User: The target is an Anoxybacillus sulfur transfer protein involved in thiamine biosynthesis: MRCIINGEMIDLPAHIRTVAQLLHHFHIHEKIAIVEINMEIIPKAHYGHKQIADGDRIEIVHFVGGG

The starting nanobody is: QVQLVESGGGPVEAGGSLRLSCAASGRTDSIRYMAWFRQAPGKEREFLSVLLWRIDYTSIADSVKGRFTMSRDPAKITVYLQMNGLKPEDTAVYYCAATLRRISLSETIESGADDWGQGTQVTVSS

Predicted complex (target, then binder):
């Protein structure tokens, strides 16, 4: 599937289906990330089951040291 | 480009509270993120919190969650760091940073920050 992530068109492998899998694919730990999909913040508790759809607009912001 | 001025630091007793302020001026209409960091002597700079300006959403580092909160005054283009239950290990220079652009996936809030304040010293005595 293809998504717009941080303003770039990115083709994702078919097995990437959830926010948690998306973050793992980019080697970003869930605890140090904020994810917005189509202008909606996804709570960290939802990362494991929130689905990614073709054409989604995704913003990922991450930081170090948050624990 | 924005200019950032932190204030509100100083000496405080353990268990006390401080509110830090970071006022932005210049091209403030482009602000996307504002963040607080701190650096204790001999240590790496530590992320504390970030505020997503468009939606007033904050995330706080686990190490200070429950004690520190971040907020903003959009009229003054100012962010705050409310620090409660201060401990000697919170002694550090506290920095404000601003990001005026969308950052890449390879950047963090720290590495992608465009402008930094000069810092304000917080000293917590026992």
């Amino acid at each position: 599937m293809r998504c717009i992530i941080n303003g770039e068109m990115i083709d994702l492998p078919a097995h990437i289906r959830t926010v948690a899998q998306l973050l793992h694919h980019f080697h970003i730990h869930e605890k140090i990330a904020i994810v917005e999909i189509n202008m909606e913040i996804i709570p960290k508790a939802h990362y494991g089951h929130k689905q990614i759809a073709d054409g989604d607009r995704i913003e990922i912001v991450h930081f170090v040291g948050g624990g | 480009q924005v200019q950032l001025v932190e204030s509100g630091g100083g000496p405080v007793e353990a268990g006390g509270s401080l509110r830090l302020s970071c006022a932005a001026s210049g091209r403030t209409d482009s602000i996307r993120y504002m963040a607080w960091f701190r650096q204790a002597p001999g240590k790496e700079r530590e992320f504390l919190s970030v505020l997503l300006w468009r939606i007033d959403y904050t995330s706080i580092a686990d190490s200070v969650k429950g004690r520190f909160t971040m907020s903003r005054d959009p009229a003054k283009i100012t962010v705050y760091l409310q620090m409660n239950g201060l401990k000697p290990e919170d002694t550090a220079v506290y920095y404000c940073a601003a990001t005026l652009r969308r950052i890449s996936l390879s950047e963090t809030i720290e590495s992608g920050a465009d402008d930094w304040g000069q810092g304000t010293q917080v000293t917590v005595s026992s």

How does it sit?

Reply: Its CDR3 runs along target V61, H62 and F63 and reaches N6 and E59, while CDR2 covers target I34, E36, M39 and I41. Numbering is sequential along each chain, not an antibody scheme. All structures and effects on binding here are computed predictions, not measurements.

User: Take S to V at position 59 and I to Y at position 109. The serine touches target I34 and F63; the isoleucine, V61 through F63.

Reply: Computed binding goes down sharply from the start. Binder V59 loses target F63, while Y109 keeps its backbone bond to target H62. Either larger side chain may fit poorly.

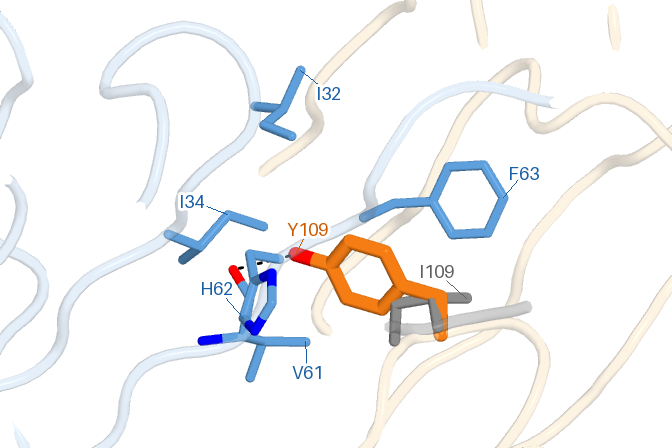
I to Y at position 109 near target V61, H62 and F63 (old side chain gray, new orange, target blue). Throughout, dashed lines are the polar contacts of just the one model drawn; the text goes by what most predictions agree on, which may be fewer bonds.

User: What about R to V at position 102, S to Y at position 104 and T to I at position 108? The originals respectively salt-bridge target E59, graze N6 and touch H62.

Reply: This variant scores far below the start. No reliable pose emerges, so the cause is unclear.

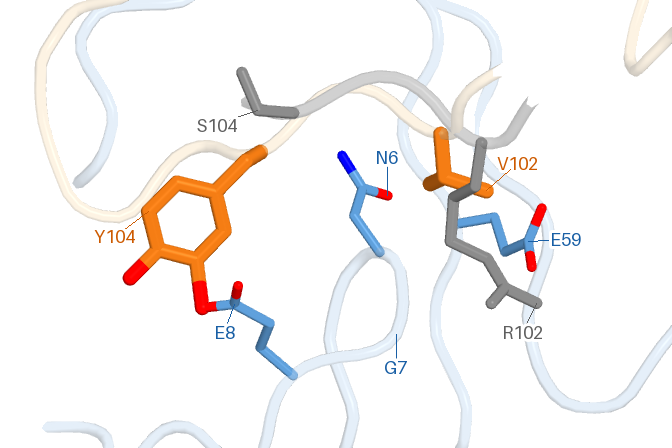
R to V at position 102 and S to Y at position 104, near target N6 and E59.

User: And Y to H at position 33 with I to L at position 103? The tyrosine touches target V61; the isoleucine's backbone bonds to N6.

Reply: The pair outperforms the start in silico and becomes the running best. Both contacts persist, and binder E110 gains target V64. Neither mutation can be credited alone.

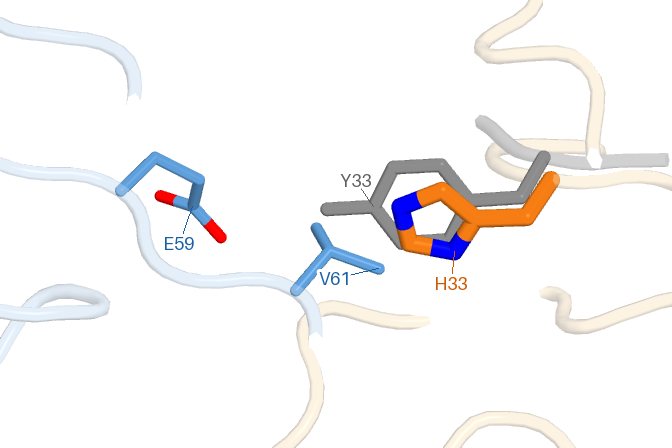
Y to H at position 33, near target E59 and V61.

User: V to M at position 50, where valine rests against target F63?

Reply: It scores below the running best. Methionine adds target I34, but binder L52 loses it, suggesting the two compete for space.

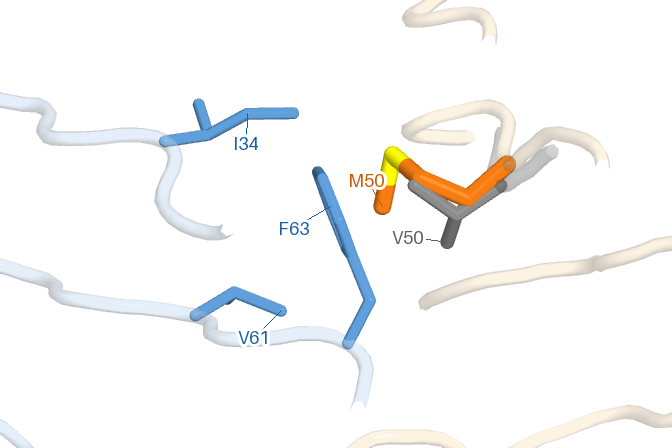
V to M at position 50, near target I34 and F63.

User: S to W at position 59, beside target I34 and F63?

Reply: Computed binding goes down. Tryptophan keeps both contacts, but binder I109 and E110 lose their backbone bonds to target F63. Its bulk probably disturbs that pairing.

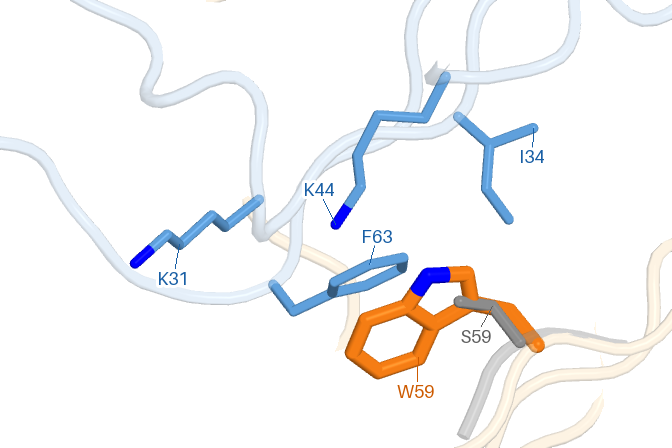
S to W at position 59, near target I34 and F63.

User: I to N at position 109? Isoleucine lies against target V61 and F63 and pairs with the backbone of H62 and F63.

Reply: That is predicted to diminish binding greatly. Asparagine holds no stable contact and the binder shifts, likely because a polar amide suits this hydrophobic patch poorly.

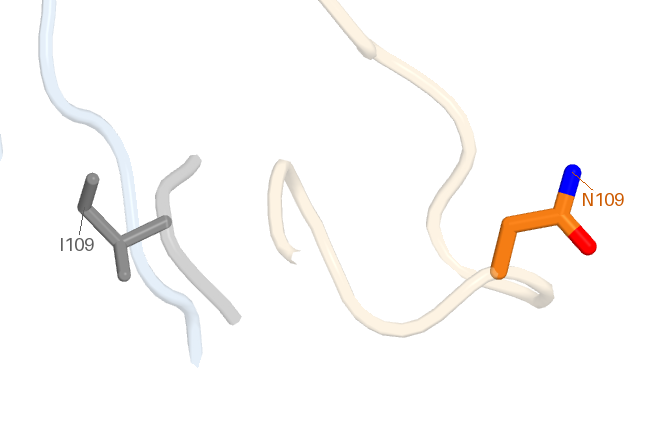
I to N at position 109, with the binders overlaid.

User: E to I at position 107, where glutamate only brushes target H62?

Reply: It underperforms badly in silico. The isoleucine's backbone bonds to target H62, but binder I109 loses its bond to target F63. Glutamate may help shape the loop.

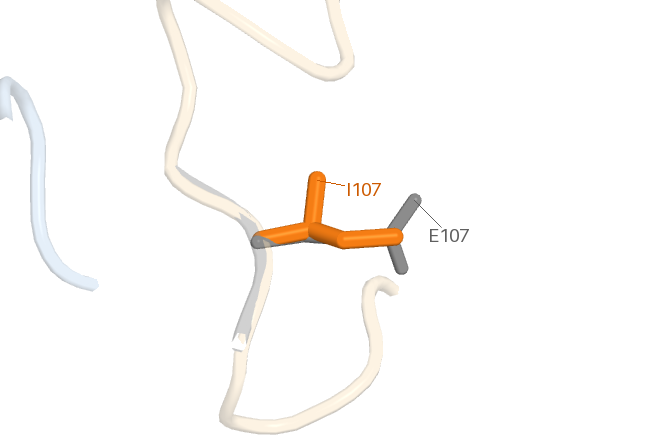
E to I at position 107.

User: Y to I at position 57, plus L to Q at position 103? Tyrosine covers target I34 and I41; leucine's backbone bonds to N6.

Reply: Computed binding goes down steeply. In a different pose, binder I57 keeps only target I41, and binder Q103 grazes target E8. Losing the broad ring may contribute.

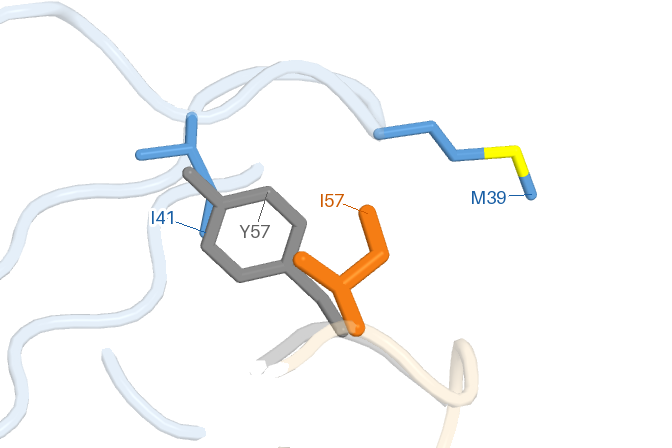
Y to I at position 57, overlaid near target M39 and I41.

User: R to W at position 102 and T to Y at position 108? Arginine meets target N6, G7 and E59; threonine, H62 through V64.

Reply: This scores far below the running best. The pose moves, leaving binder W102 without a steady partner and Y108 against target V61 and H62. Lost charge or added bulk could be responsible.

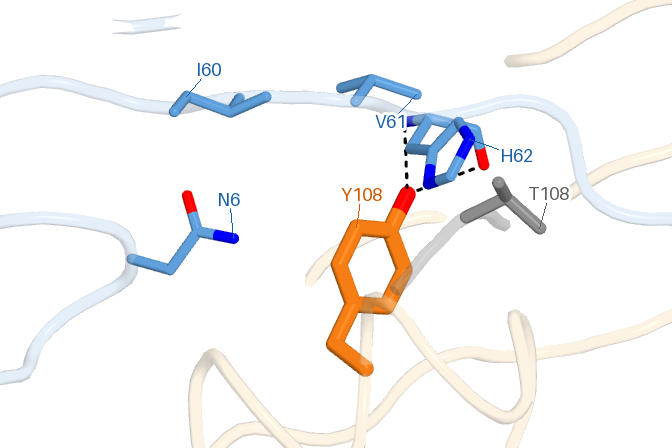
T to Y at position 108, overlaid near target V61 and H62.

User: R to W at position 54, Y to E at position 57 and E to H at position 107? The originals meet target E36 and M39, I34 and I41, and, faintly, H62.

Reply: Together they are predicted to diminish binding severely. The binder cannot be placed reliably; removing both a salt bridge and aromatic packing is a plausible cause.

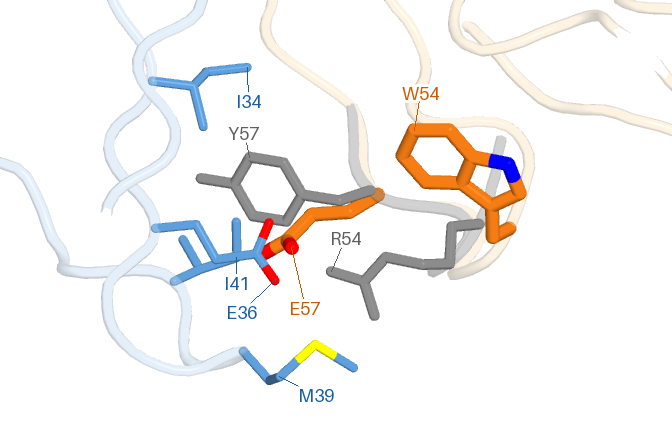
R to W at position 54 and Y to E at position 57, overlaid near target I34, E36 and I41.

User: S to R at position 104, where serine skims target N6?

Reply: It underperforms in silico. Arginine also only skims that residue, while binder S59 loses target F63, as do the backbone bonds from binder I109 and E110. The effect seems to travel along the loop.

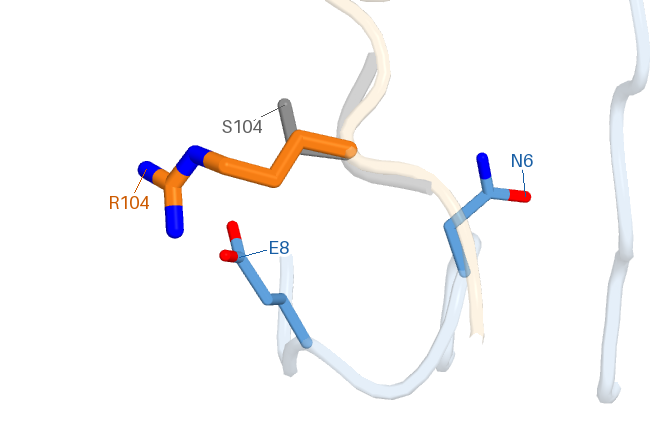
S to R at position 104, near target N6 and E8.

User: D to S at position 29, L to I at position 105 and A to Y at position 113? Only the leucine has steady contacts: target I5, N6, F26 and I60.

Reply: Computed binding goes far down. Binder I105 trades target I5 and N6 for I28, and the other two still make no steady contact. Leucine's shape may fit this pocket better, though that mutation isn't isolated.

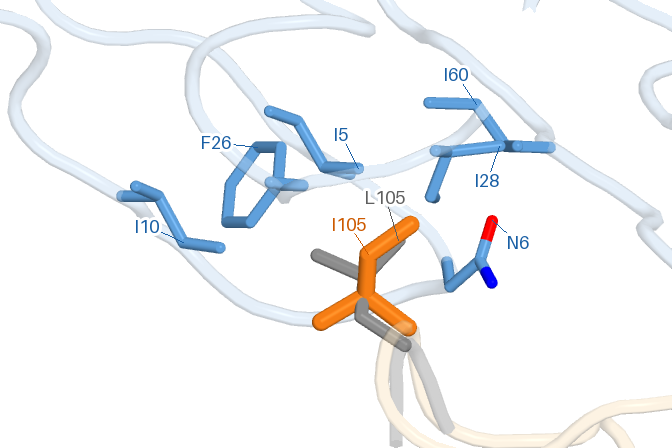
L to I at position 105, near target I5, F26 and I60.

User: L to Y at position 103 with E to K at position 110? Their backbones bond to target N6 and F63 respectively, and glutamate touches V64.

Reply: The variant scores far below the running best. Without a dependable pose, added bulk and reversed charge are only possible explanations.

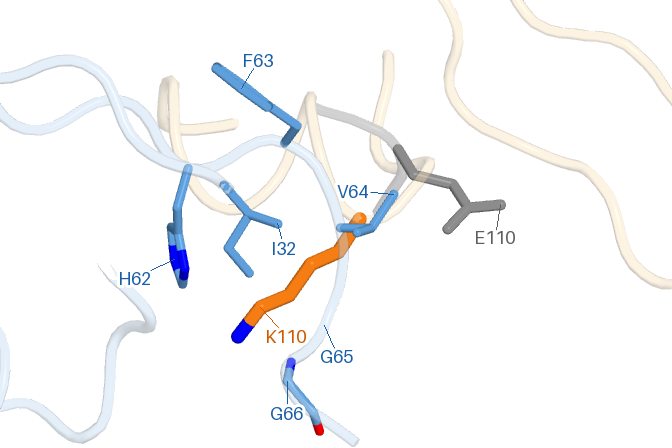
E to K at position 110, overlaid near target F63 and V64.

User: I to L at position 31, T to V at position 99 and I to V at position 109? Only the last steadily touches the target, at V61 through F63.

Reply: Computed binding goes up, and all three join the running best. Binder V109 gives up target V61 but keeps F63 and both backbone bonds. The others still lack steady contacts, so the interface doesn't explain the gain.

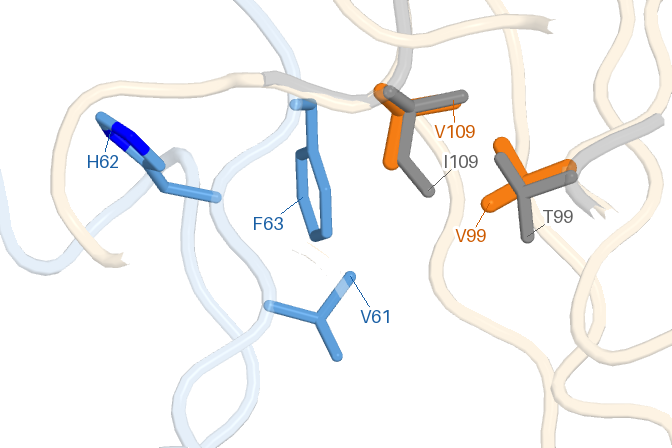
I to V at position 109 and T to V at position 99, with target V61 through F63.

User: L to T at position 103 and T to Y at position 108? Leucine bonds to target N6; threonine lines H62 through V64.

Reply: They underperform heavily in silico. The binder shifts: T103 disengages, Y108 just reaches target N6, and binder R102 loses its salt bridge. Both variants with Y108 move, suggesting it is too large.

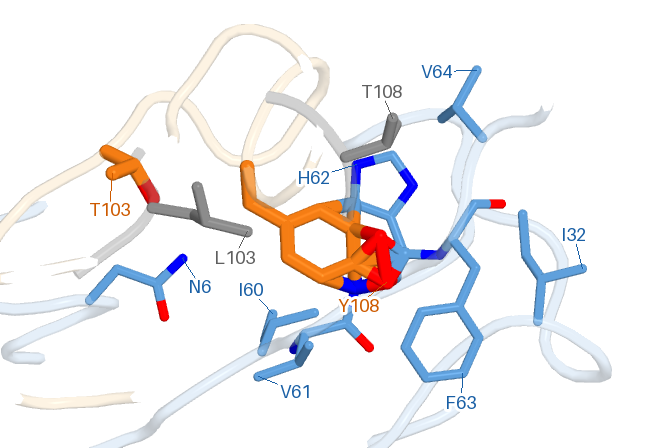
L to T at position 103 and T to Y at position 108, near target N6 and H62.

User: L to I at position 52 and L to S at position 103, which meet target I34 and N6 respectively?

Reply: These score far below the running best. Both contacts survive, but binder F47 and T108 lose target V64, and binder D62 loses its salt bridge to target K31. Either mutation might subtly reseat the binder.

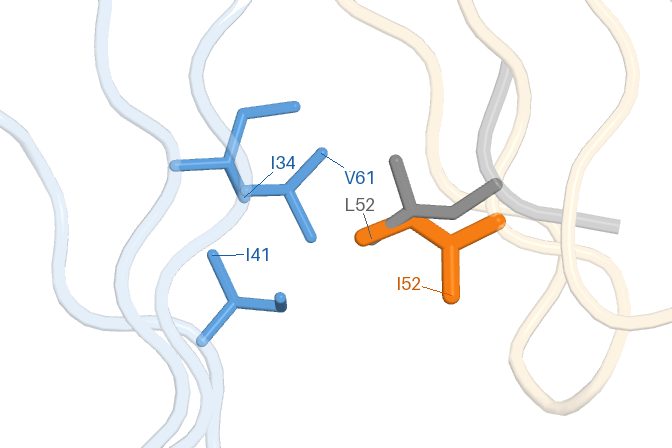
L to I at position 52, near target I34, I41 and V61.

User: I to T at position 55, where isoleucine touches target I41?

Reply: It is predicted to boost binding and becomes the running best. Threonine keeps that contact, and binder S59 gains a hydrogen bond to target K44. A smaller, more polar residue may let CDR2 settle better.

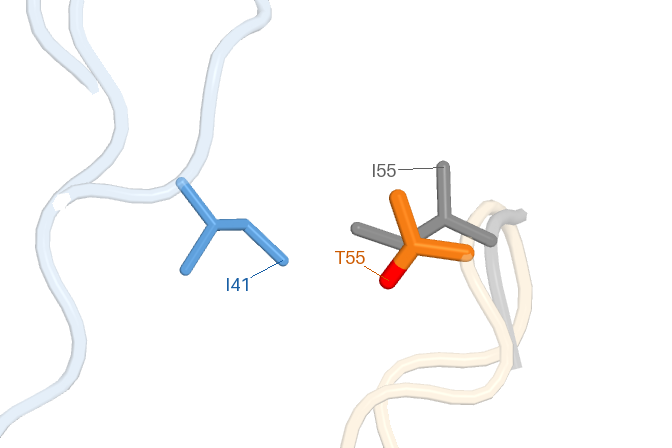
I to T at position 55, beside target I41.

User: H to F at position 33, where histidine meets target V61?

Reply: Computed binding goes down sharply. Phenylalanine touches the same residue, so contacts don't explain it; histidine's smaller, polar ring may better suit nearby target E59.

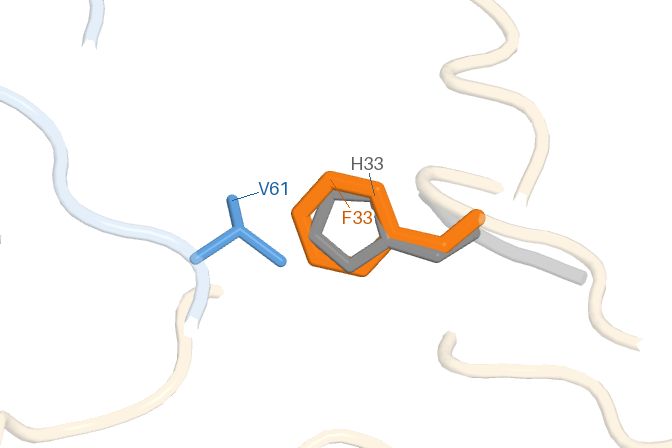
H to F at position 33, beside target V61.

User: Which design comes out best?

Reply: The one carrying L31, H33, T55, V99, L103 and V109, which scores far above the start with a confidently predicted interface: QVQLVESGGGPVEAGGSLRLSCAASGRTDSLRHMAWFRQAPGKEREFLSVLLWRTDYTSIADSVKGRFTMSRDPAKITVYLQMNGLKPEDTAVYYCAAVLRRLSLSETVESGADDWGQGTQVTVSS

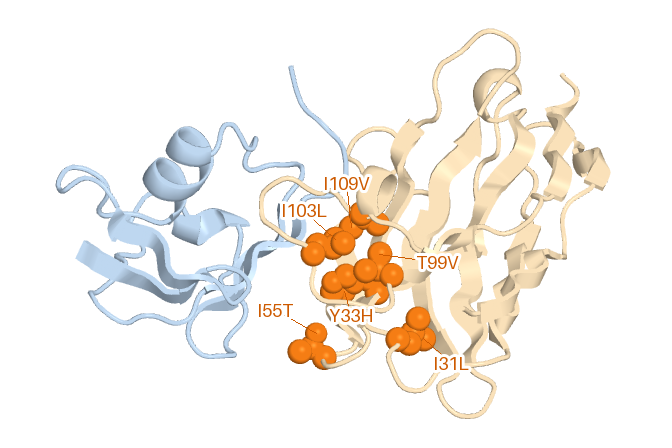
The final complex, target pale blue and binder pale orange, with mutated side chains as orange spheres.

User: What does this target want from a binder?

Reply: The predictions favor a CDR3 whose backbone pairs with target H62 and F63, with compact T108, small hydrophobic V109 and glutamates at 107 and 110. Binder L105 fills the pocket of target I5, F26 and I60, and binder L103 bonds to target N6.

Binder F47, V50, L52 and Y57 give hydrophobic cover to target I34, I41, F63 and V64, while modest polar residues suit binder positions 33, 55 and 59. Binder R54, D62 and R102 complement the charges of target E36, K31 and E59.

The predictions disfavor extra bulk at binder positions 50, 59 and 104, as well as F33, I107 and N109. Large residues at 108 and replacing either salt-bridging arginine also look unfavorable, though those appear only alongside other mutations.